# Reading a minibinder interface, one variant at a time

An arginine, its long side chain tipped with a positive charge, stood out on the helical surface chosen as the binding site. It belonged to the target, 4a-hydroxytetrahydrobiopterin dehydratase from Marinagarivorans algicola, and its partner was a 73-residue minibinder. All structures and outcomes here were computed rather than measured, with each substitution judged from a predicted interface.

Target sequence: MTLADQHCLPCGRNGQALTSSELSQALVELPSWDCIAGNAPKLECTYHFENFSEALAFTNAVGVLAEQYQHHPTLAVAWGQVRVQWWTHNIQNIHHADVVMAAKTQRIYNRLAPHAVR

Starting binder: GPASRSSAYTAYARSMIENIDEMPESQFRAFLAAFLIDADDPDRKMERWVRAFKAGPEGRREARRELREELAQ

This is the structural model for those sequences.
Amino acid sequence: MTLADQHCLPCGRNGQALTSSELSQALVELPSWDCIAGNAPKLECTYHFENFSEALAFTNAVGVLAEQYQHHPTLAVAWGQVRVQWWTHNIQNIHHADVVMAAKTQRIYNRLAPHAVR
Amino acid sequence: GPASRSSAYTAYARSMIENIDEMPESQFRAFLAAFLIDADDPDRKMERWVRAFKAGPEGRREARRELREELAQ
């Protein structure tokens, strides 16, 4: 079972932020993602595309995902790139749900970008 | 846990499905990649629907019909 297949609210956890150990373990499975430290730590990845139209299409696909799971990211779209940040506003931190959503975001990208796989 | 989809998601996904004739192929592929996020055999389903989409108006009509059925499940 991959991270992308997990539930956003895993069994045995309440609404707590991930520990540093848990986050480090999750990031091994998400090599393109970083934790952006600060008062409200966030998971972040920037994806690249050949043009603005493809970047916008990916942004909308992440929107579909966000509505499906009722958990919403920060998205910044520019020509040829989309920056995606997942975090949980209620706790001002990273929850397991954010890791699951990051993994699902990566799955969308992998399905769209066979030319960008390197 | 419950498996029901939210009404916001259903409305958004239905709007996309009903407007596939207005989409470039890249937008349709991106929609499918997200729509099939948890589906069994998503690559085969994507290939089939993209092929239908590219076949022209009749293919797009058939894809829309099948996508409506998939959303209803």

That arginine was target R111. In the starting model it accepted packing from binder A33, P42 and M46 and hydrogen-bonded to the backbone of binder A33 and L36. The binder's first helix lay along target V64, E67 and Q68, its second covered target A57, A61, I108 and L112, and the following loop reached target L65, Y69, K104 and R107. Each variant was built on the best design so far, the current lead, and compared with it.

## Variant 1

For D to Y at position 38, the predicted outcome was a large loss of affinity. Binder D38, in the loop, had formed a hydrogen bond with target Y69 and a salt bridge with target K104. The variant could not be placed reliably on the target. A bulky, uncharged ring was probably a poor replacement for a short carboxylate beside a lysine. The starting design remained the lead.

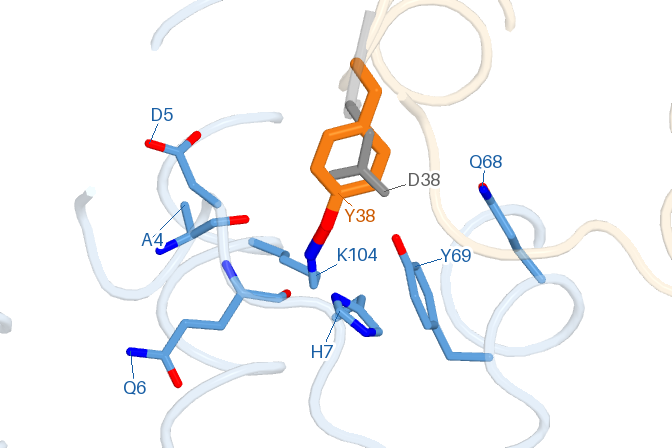
D to Y at position 38 near target Y69 and K104, with the old side chain gray, the new one orange and target residues blue. Each close-up shows one of several predicted models, with close polar atoms joined by dashes; the text counts only contacts that most of the models share.

## Variant 2

With R to L at position 29 and A to I at position 30, predicted affinity was far lower than the current lead's. In the second helix, binder R29 had only grazed target L112, while A30 had nestled against target A57 and L112. No dependable arrangement emerged. Isoleucine may have crowded the alanine's space, but the substitutions could not be separated, and neither was kept.

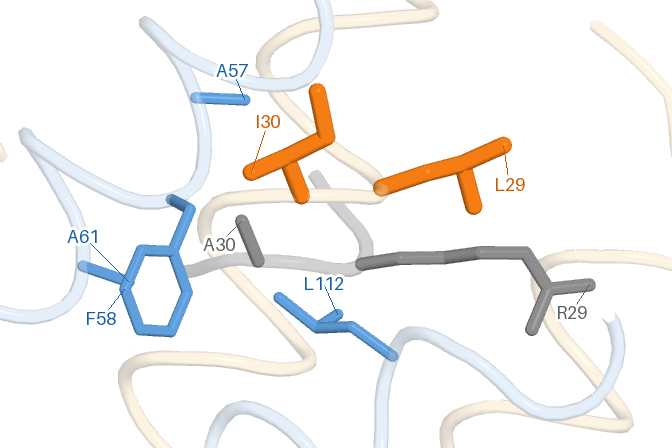
R to L at position 29 and A to I at position 30, laid onto the earlier pose near target A57, F58, A61 and L112.

## Variant 3

Together, I to L at position 37 and D to E at position 38 seemed to hurt predicted binding badly. Binder E38 preserved the links to target Y69 and K104. Binder L37 still lay against target K104 and R107, but lacked the isoleucine's contact with target L65 and its backbone hydrogen bond to R107. The visible damage was at position 37, although the longer acid could also have contributed. Both were dropped.

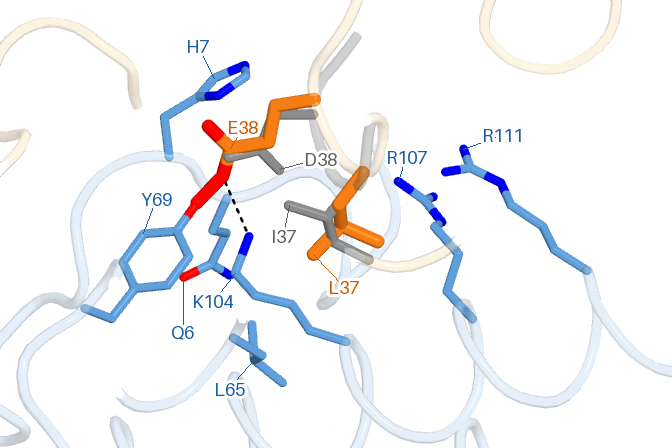
I to L at position 37 and D to E at position 38, with target L65, Y69, K104 and R107.

## Variant 4

Introduced into the current lead, I to Q at position 37 produced a large loss in predicted binding and was discarded. Binder I37 had rested on target L65 and against K104 and R107, whose long hydrocarbon stems can support nonpolar packing. With glutamine, the binder's placement became uncertain. A flexible polar amide presumably suited this space less well than a compact hydrophobic group.

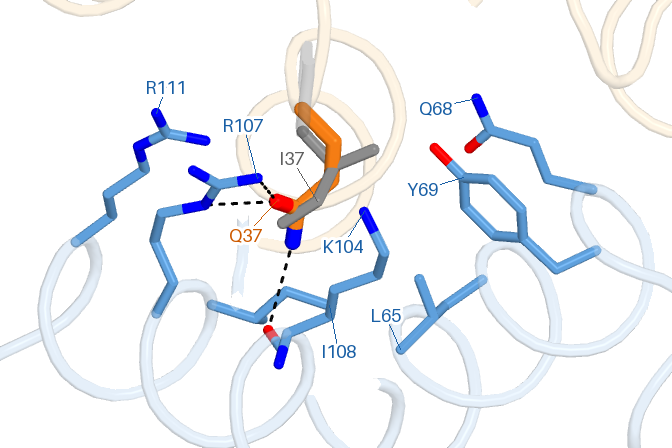
I to Q at position 37, with target L65, K104, R107 and I108.

## Variant 5

When R to H at position 29 and D to L at position 38 were applied, binding was expected to weaken sharply. The model offered no trustworthy complex to inspect. Leucine could not reproduce binder D38's polar bonds to target Y69 and K104, a plausible cost, though the histidine's share was unknown. The lead was unchanged.

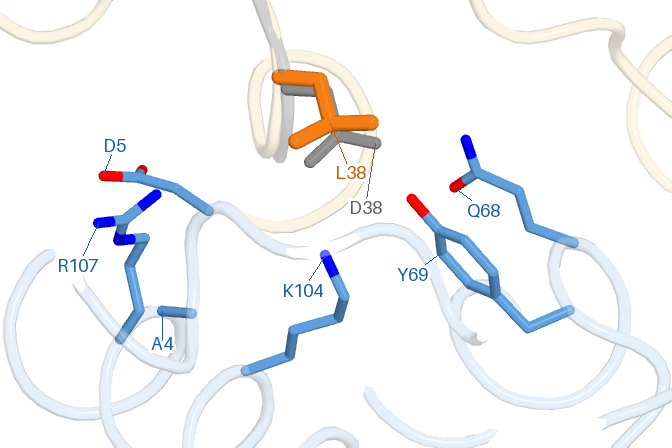
D to L at position 38, with target Y69, K104 and R107.

## Variant 6

The predicted result of M to Y at position 16 was a gain of affinity. Binder M16, in the first helix, had made no consistent contact with the target. Tyrosine reached target V64, and neighboring binder Y12 added a contact with target G63. The ring may have extended the cover over this nonpolar patch or helped seat the helix. This variant became the current lead.

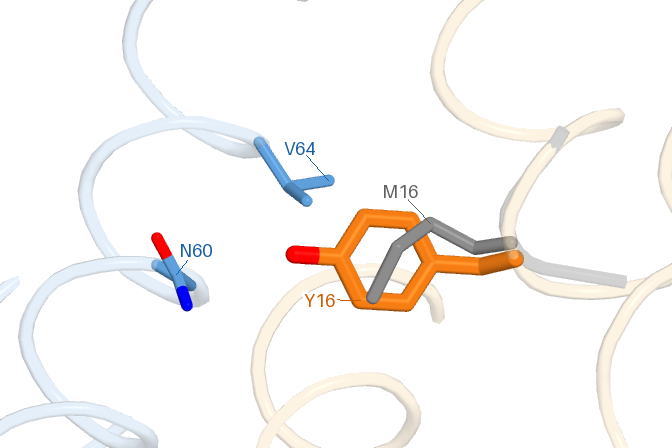
M to Y at position 16, with target N60 and V64.

## Variant 7

With A to F at position 33, computed affinity fell far below the lead's, and the alanine stayed. Binder A33, in the second helix, had fitted against target I108, R111 and L112. Phenylalanine lost I108 and the backbone hydrogen bond to R111. Binder A34 also left I108, and the backbone bonds from binder L36 and I37 to target R111 and R107 disappeared. Although binder F31 picked up target V64, the added bulk apparently kept the backbone from approaching closely.

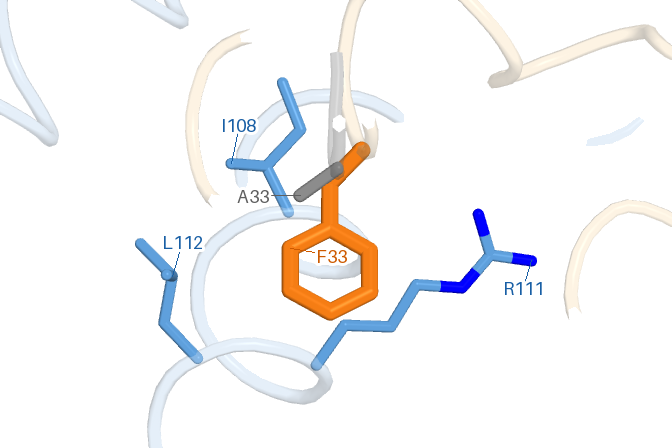
A to F at position 33, with target I108, R111 and L112.

## Variant 8

The substitution I to V at position 37 seemed not to matter for predicted binding. Valine no longer reached target L65, but kept the packing against target K104 and R107 and the backbone bond to R107. Among other shifts, binder A33 stopped packing against target R111, while binder D38 gained a salt bridge to R107 and approached the like-charged target D5. The L65 contact thus looked dispensable here. The lead retained isoleucine.

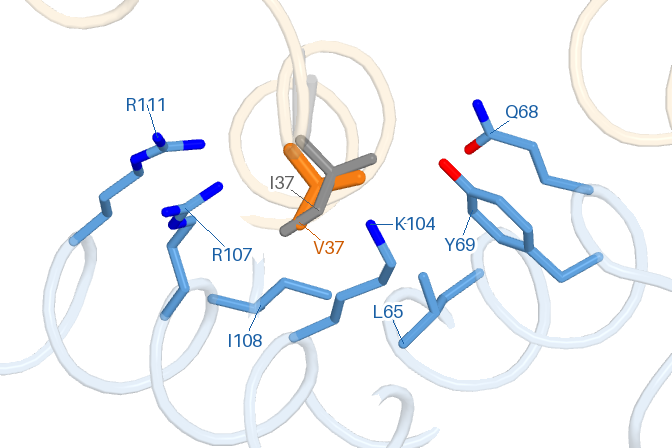
I to V at position 37, with target L65, K104 and R107.

## Variant 9

Placed in the current lead, A to S at position 3 produced no net change in predicted binding. Neither residue, in the binder's opening loop, made lasting contact with the target, so the added hydroxyl had no evident partner there. It was not carried forward.

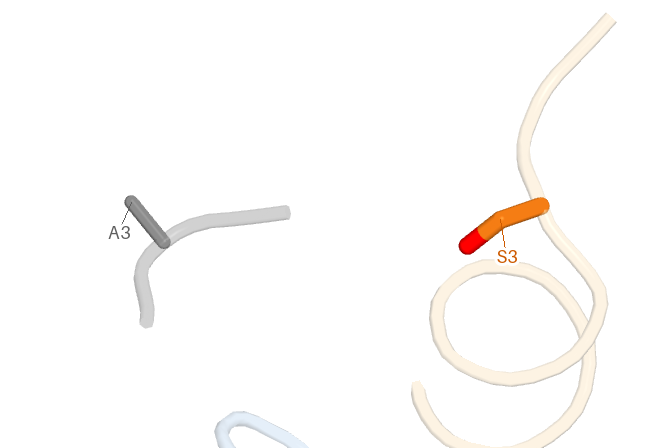
A to S at position 3, with the old binder laid onto the new pose and no target residue close enough to draw.

## Variant 10

When I to L at position 37 was applied alone, binding was expected to weaken greatly. Leucine again lost target L65 and the backbone bond to target R107, and binder Y16 slipped off target V64. Valine had given up L65 harmlessly, so shape was the likelier explanation. Isoleucine and valine both branch at the beta carbon, next to the backbone, which may have held the loop in position for that hydrogen bond. Isoleucine stayed.

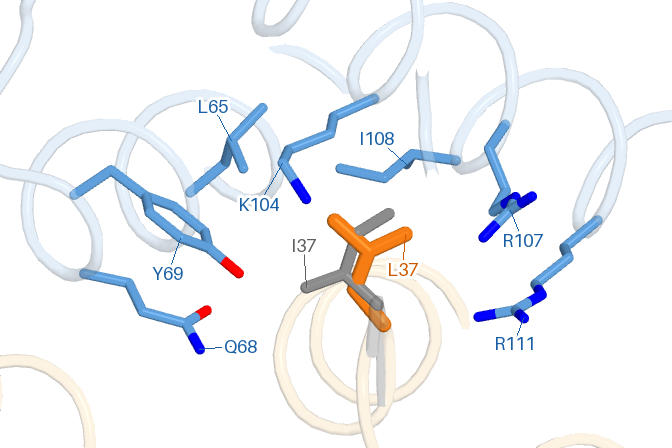
I to L at position 37, with target L65, K104, R107 and I108.

## Variant 11

For A to Y at position 30 with A to V at position 33, the prediction was a large loss of affinity. Binder Y30 added a hydrogen bond to target E54 and packing with target F58 and A61. However, the backbone bonds from binder positions 33 and 36 to target R111 vanished, as did the contacts of binder A34 with target I108 and binder Y16 with target V64. New side-chain contacts apparently could not repay a disturbed fit. The pair was rejected.

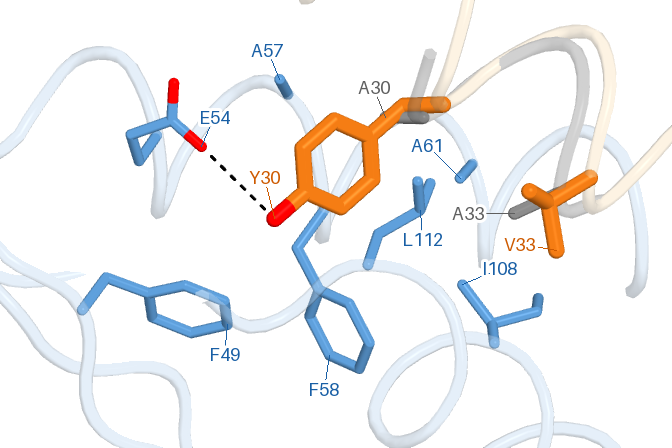
A to Y at position 30 and A to V at position 33, with target E54, A57, F58, I108 and L112.

## Variant 12

With P to G at position 42, predicted affinity was higher than the lead's. Binder P42, in the third helix, had pressed against target R111. Glycine scarcely reached it, but binder D43 now formed a salt bridge with that arginine. Removing the rigid proline may have let this segment settle more favorably. The variant became the current lead, carrying Y16 and G42.

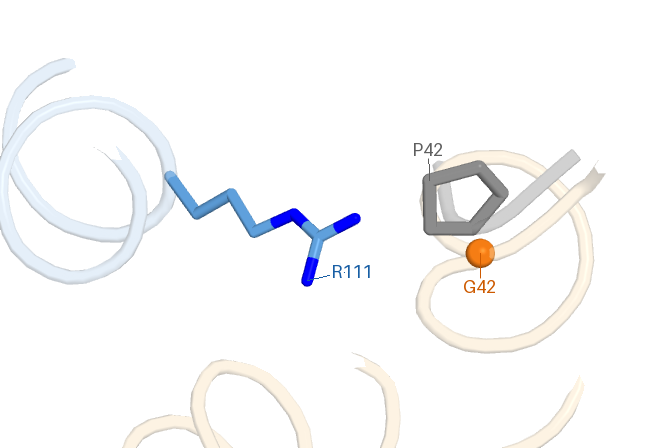
P to G at position 42, with target R111.

## Variant 13

Combining A to V at position 33 with D to S at position 38 appeared to hurt predicted binding severely. Binder S38 kept the hydrogen bond to target Y69 but lost the salt bridge to target K104. As with earlier enlargements of position 33, both backbone bonds to target R111 went, along with binder A34's contact with target I108. Either substitution could have been costly, and neither was retained.

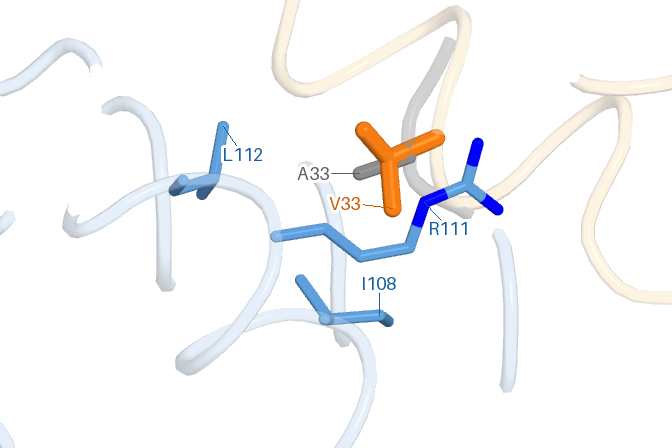
A to V at position 33, with target I108, R111 and L112.

## Variant 14

Introduced together, R to M at position 29 and L to P at position 32 produced a large drop in predicted binding. In this lead, binder R29 had hydrogen-bonded to target H115, which methionine merely brushed. Position 32 hardly met the target with either residue, but proline tends to disrupt helices. Consistent with a distorted second helix, binder A30 lost target L112 and binder A33 lost target I108. The cause was not isolated, and the lead stood.

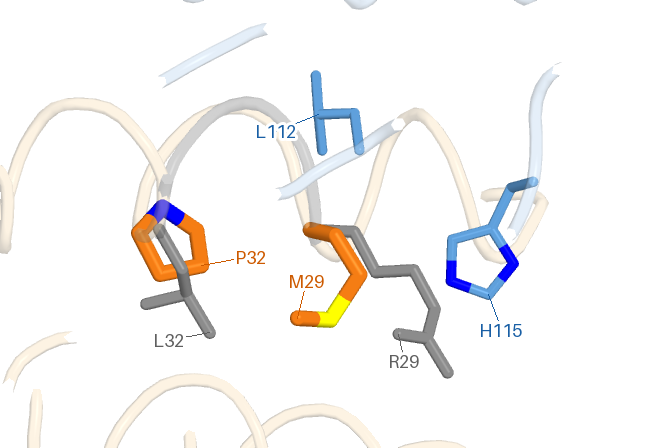
R to M at position 29 and L to P at position 32, with target L112 and H115.

## Variant 15

When Y to I at position 16 and A to K at position 33 were applied, binding was expected to become far weaker. No reliable complex was predicted. Binder Y16 had by then only skimmed target N60 and V64. Lysine at position 33 would have put bulk and positive charge beside target I108 and R111, making it the stronger suspect, though unproven. Both were set aside.

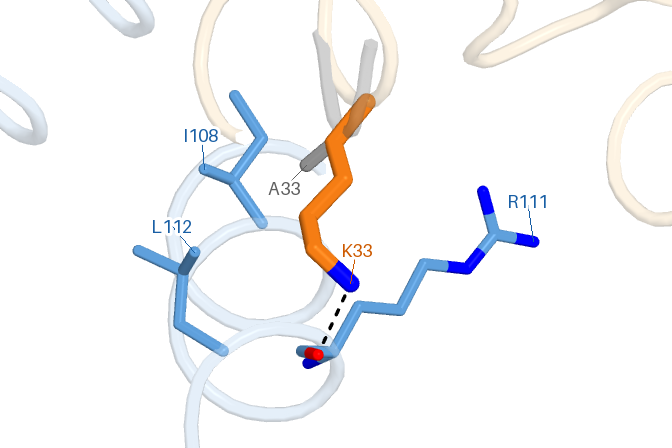
A to K at position 33, with target I108, R111 and L112.

## Variant 16

The predicted outcome of Y to L at position 12 with Q to N at position 27 was a gain of affinity. Binder L12 kept the tyrosine's packing against target V64 and E67 but gave up target G63. Position 27, in the second helix, remained on the fringe of target A57. The contacts did not explain the gain or show which substitution supplied it. Both joined Y16 and G42 in the new lead.

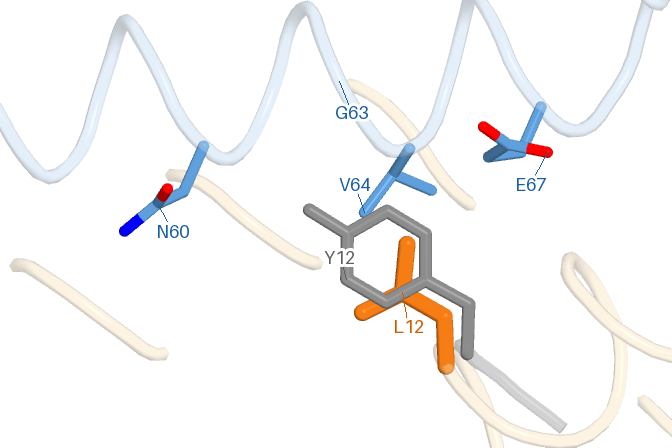
Y to L at position 12, with target N60, G63, V64 and E67.

## Variant 17

With G to Y at position 42, predicted affinity was similar to the lead's. The ring lay against target R111, a common pairing for aromatics and arginine, while binder D43 lost its salt bridge and binder M46 its contact there. One way of engaging the arginine seemed to replace another. Glycine was retained.

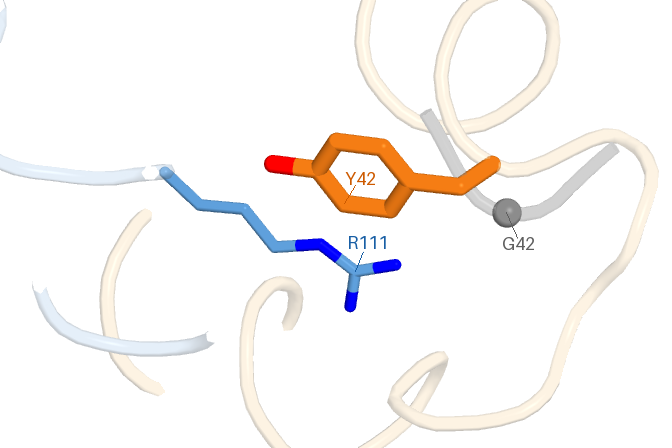
G to Y at position 42, with target R111.

## Variant 18

The substitution G to W at position 42 seemed to leave predicted binding about the same. Tryptophan likewise rested on target R111 at the expense of binder D43 and M46, and binder I37 gained a backbone bond to that arginine. Since glycine and both aromatics fared alike, the earlier gain may have owed more to removing proline than to any particular contact. The lead did not change.

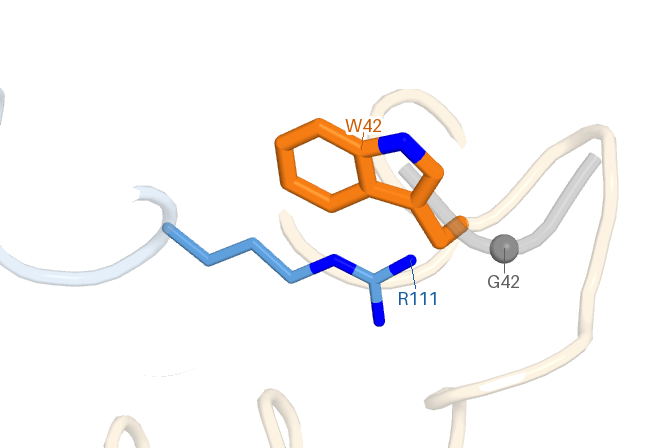
G to W at position 42, with target R111.

## Variant 19

Introduced into the current lead, L to Y at position 12 and I to M at position 37 produced a loss in predicted binding. Binder Y12 regained target G63. Binder M37 preserved the isoleucine's contacts, including the backbone bond to target R107, and added target I108. The contacts therefore did not account for the decline. Restoring tyrosine or losing beta branching could each have contributed, and neither substitution was kept.

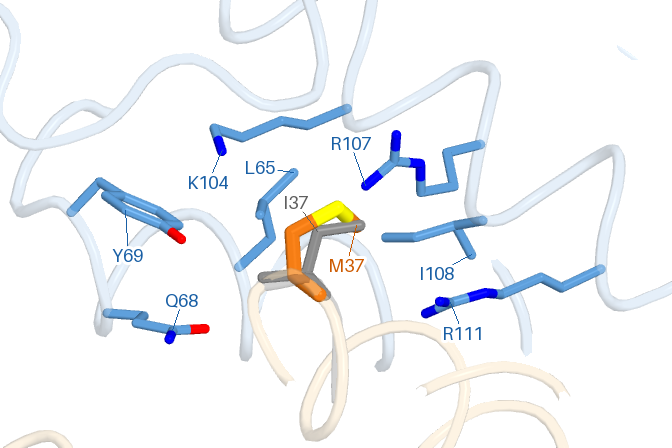
I to M at position 37, with target L65, K104, R107 and I108.

## What the target asked of a binder

The best design overall was variant 16, carrying L12, Y16, N27 and G42. Its interface was modelled with confidence, and its predicted binding was far better than the starting design's.

Final binder: GPASRSSAYTALARSYIENIDEMPESNFRAFLAAFLIDADDGDRKMERWVRAFKAGPEGRREARRELREELAQ

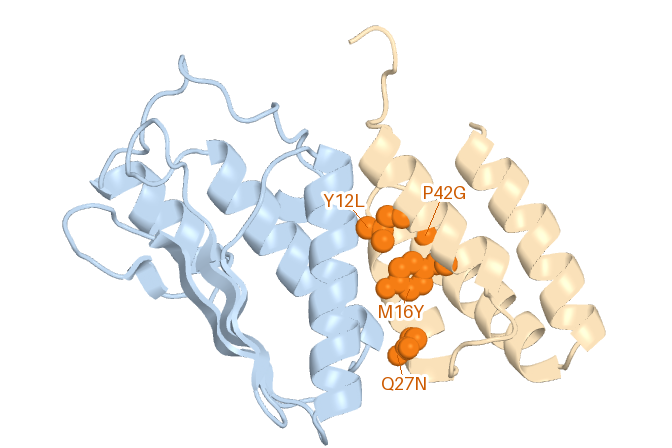
The final complex, with the target pale blue, the binder pale orange and side chains that differ from the start as orange spheres.

The predictions favored a closely seated second helix, with alanines at binder positions 30, 33 and 34 against target A57, A61, V64, I108 and L112. Small size mattered most clearly at position 33, apparently allowing the backbone to hydrogen-bond with target R111. In the loop, they favored beta-branched isoleucine or valine at position 37, against target K104 and R107, and aspartate at position 38, paired with target Y69 and K104.

Along the first helix, the favored design covered target V64 and E67 with Y9 and L12, and had tyrosine nearby at position 16. Position 42 accepted glycine or an aromatic beside target R111, with glycine leaving the arginine to binder D43 and M46.

The predictions argued against enlarging position 33, placing leucine or glutamine at 37, removing the charge at 38 and keeping proline at 42. Less certainly, because they were tried only in pairs, they also disfavored bulk at 30 and proline within the second helix.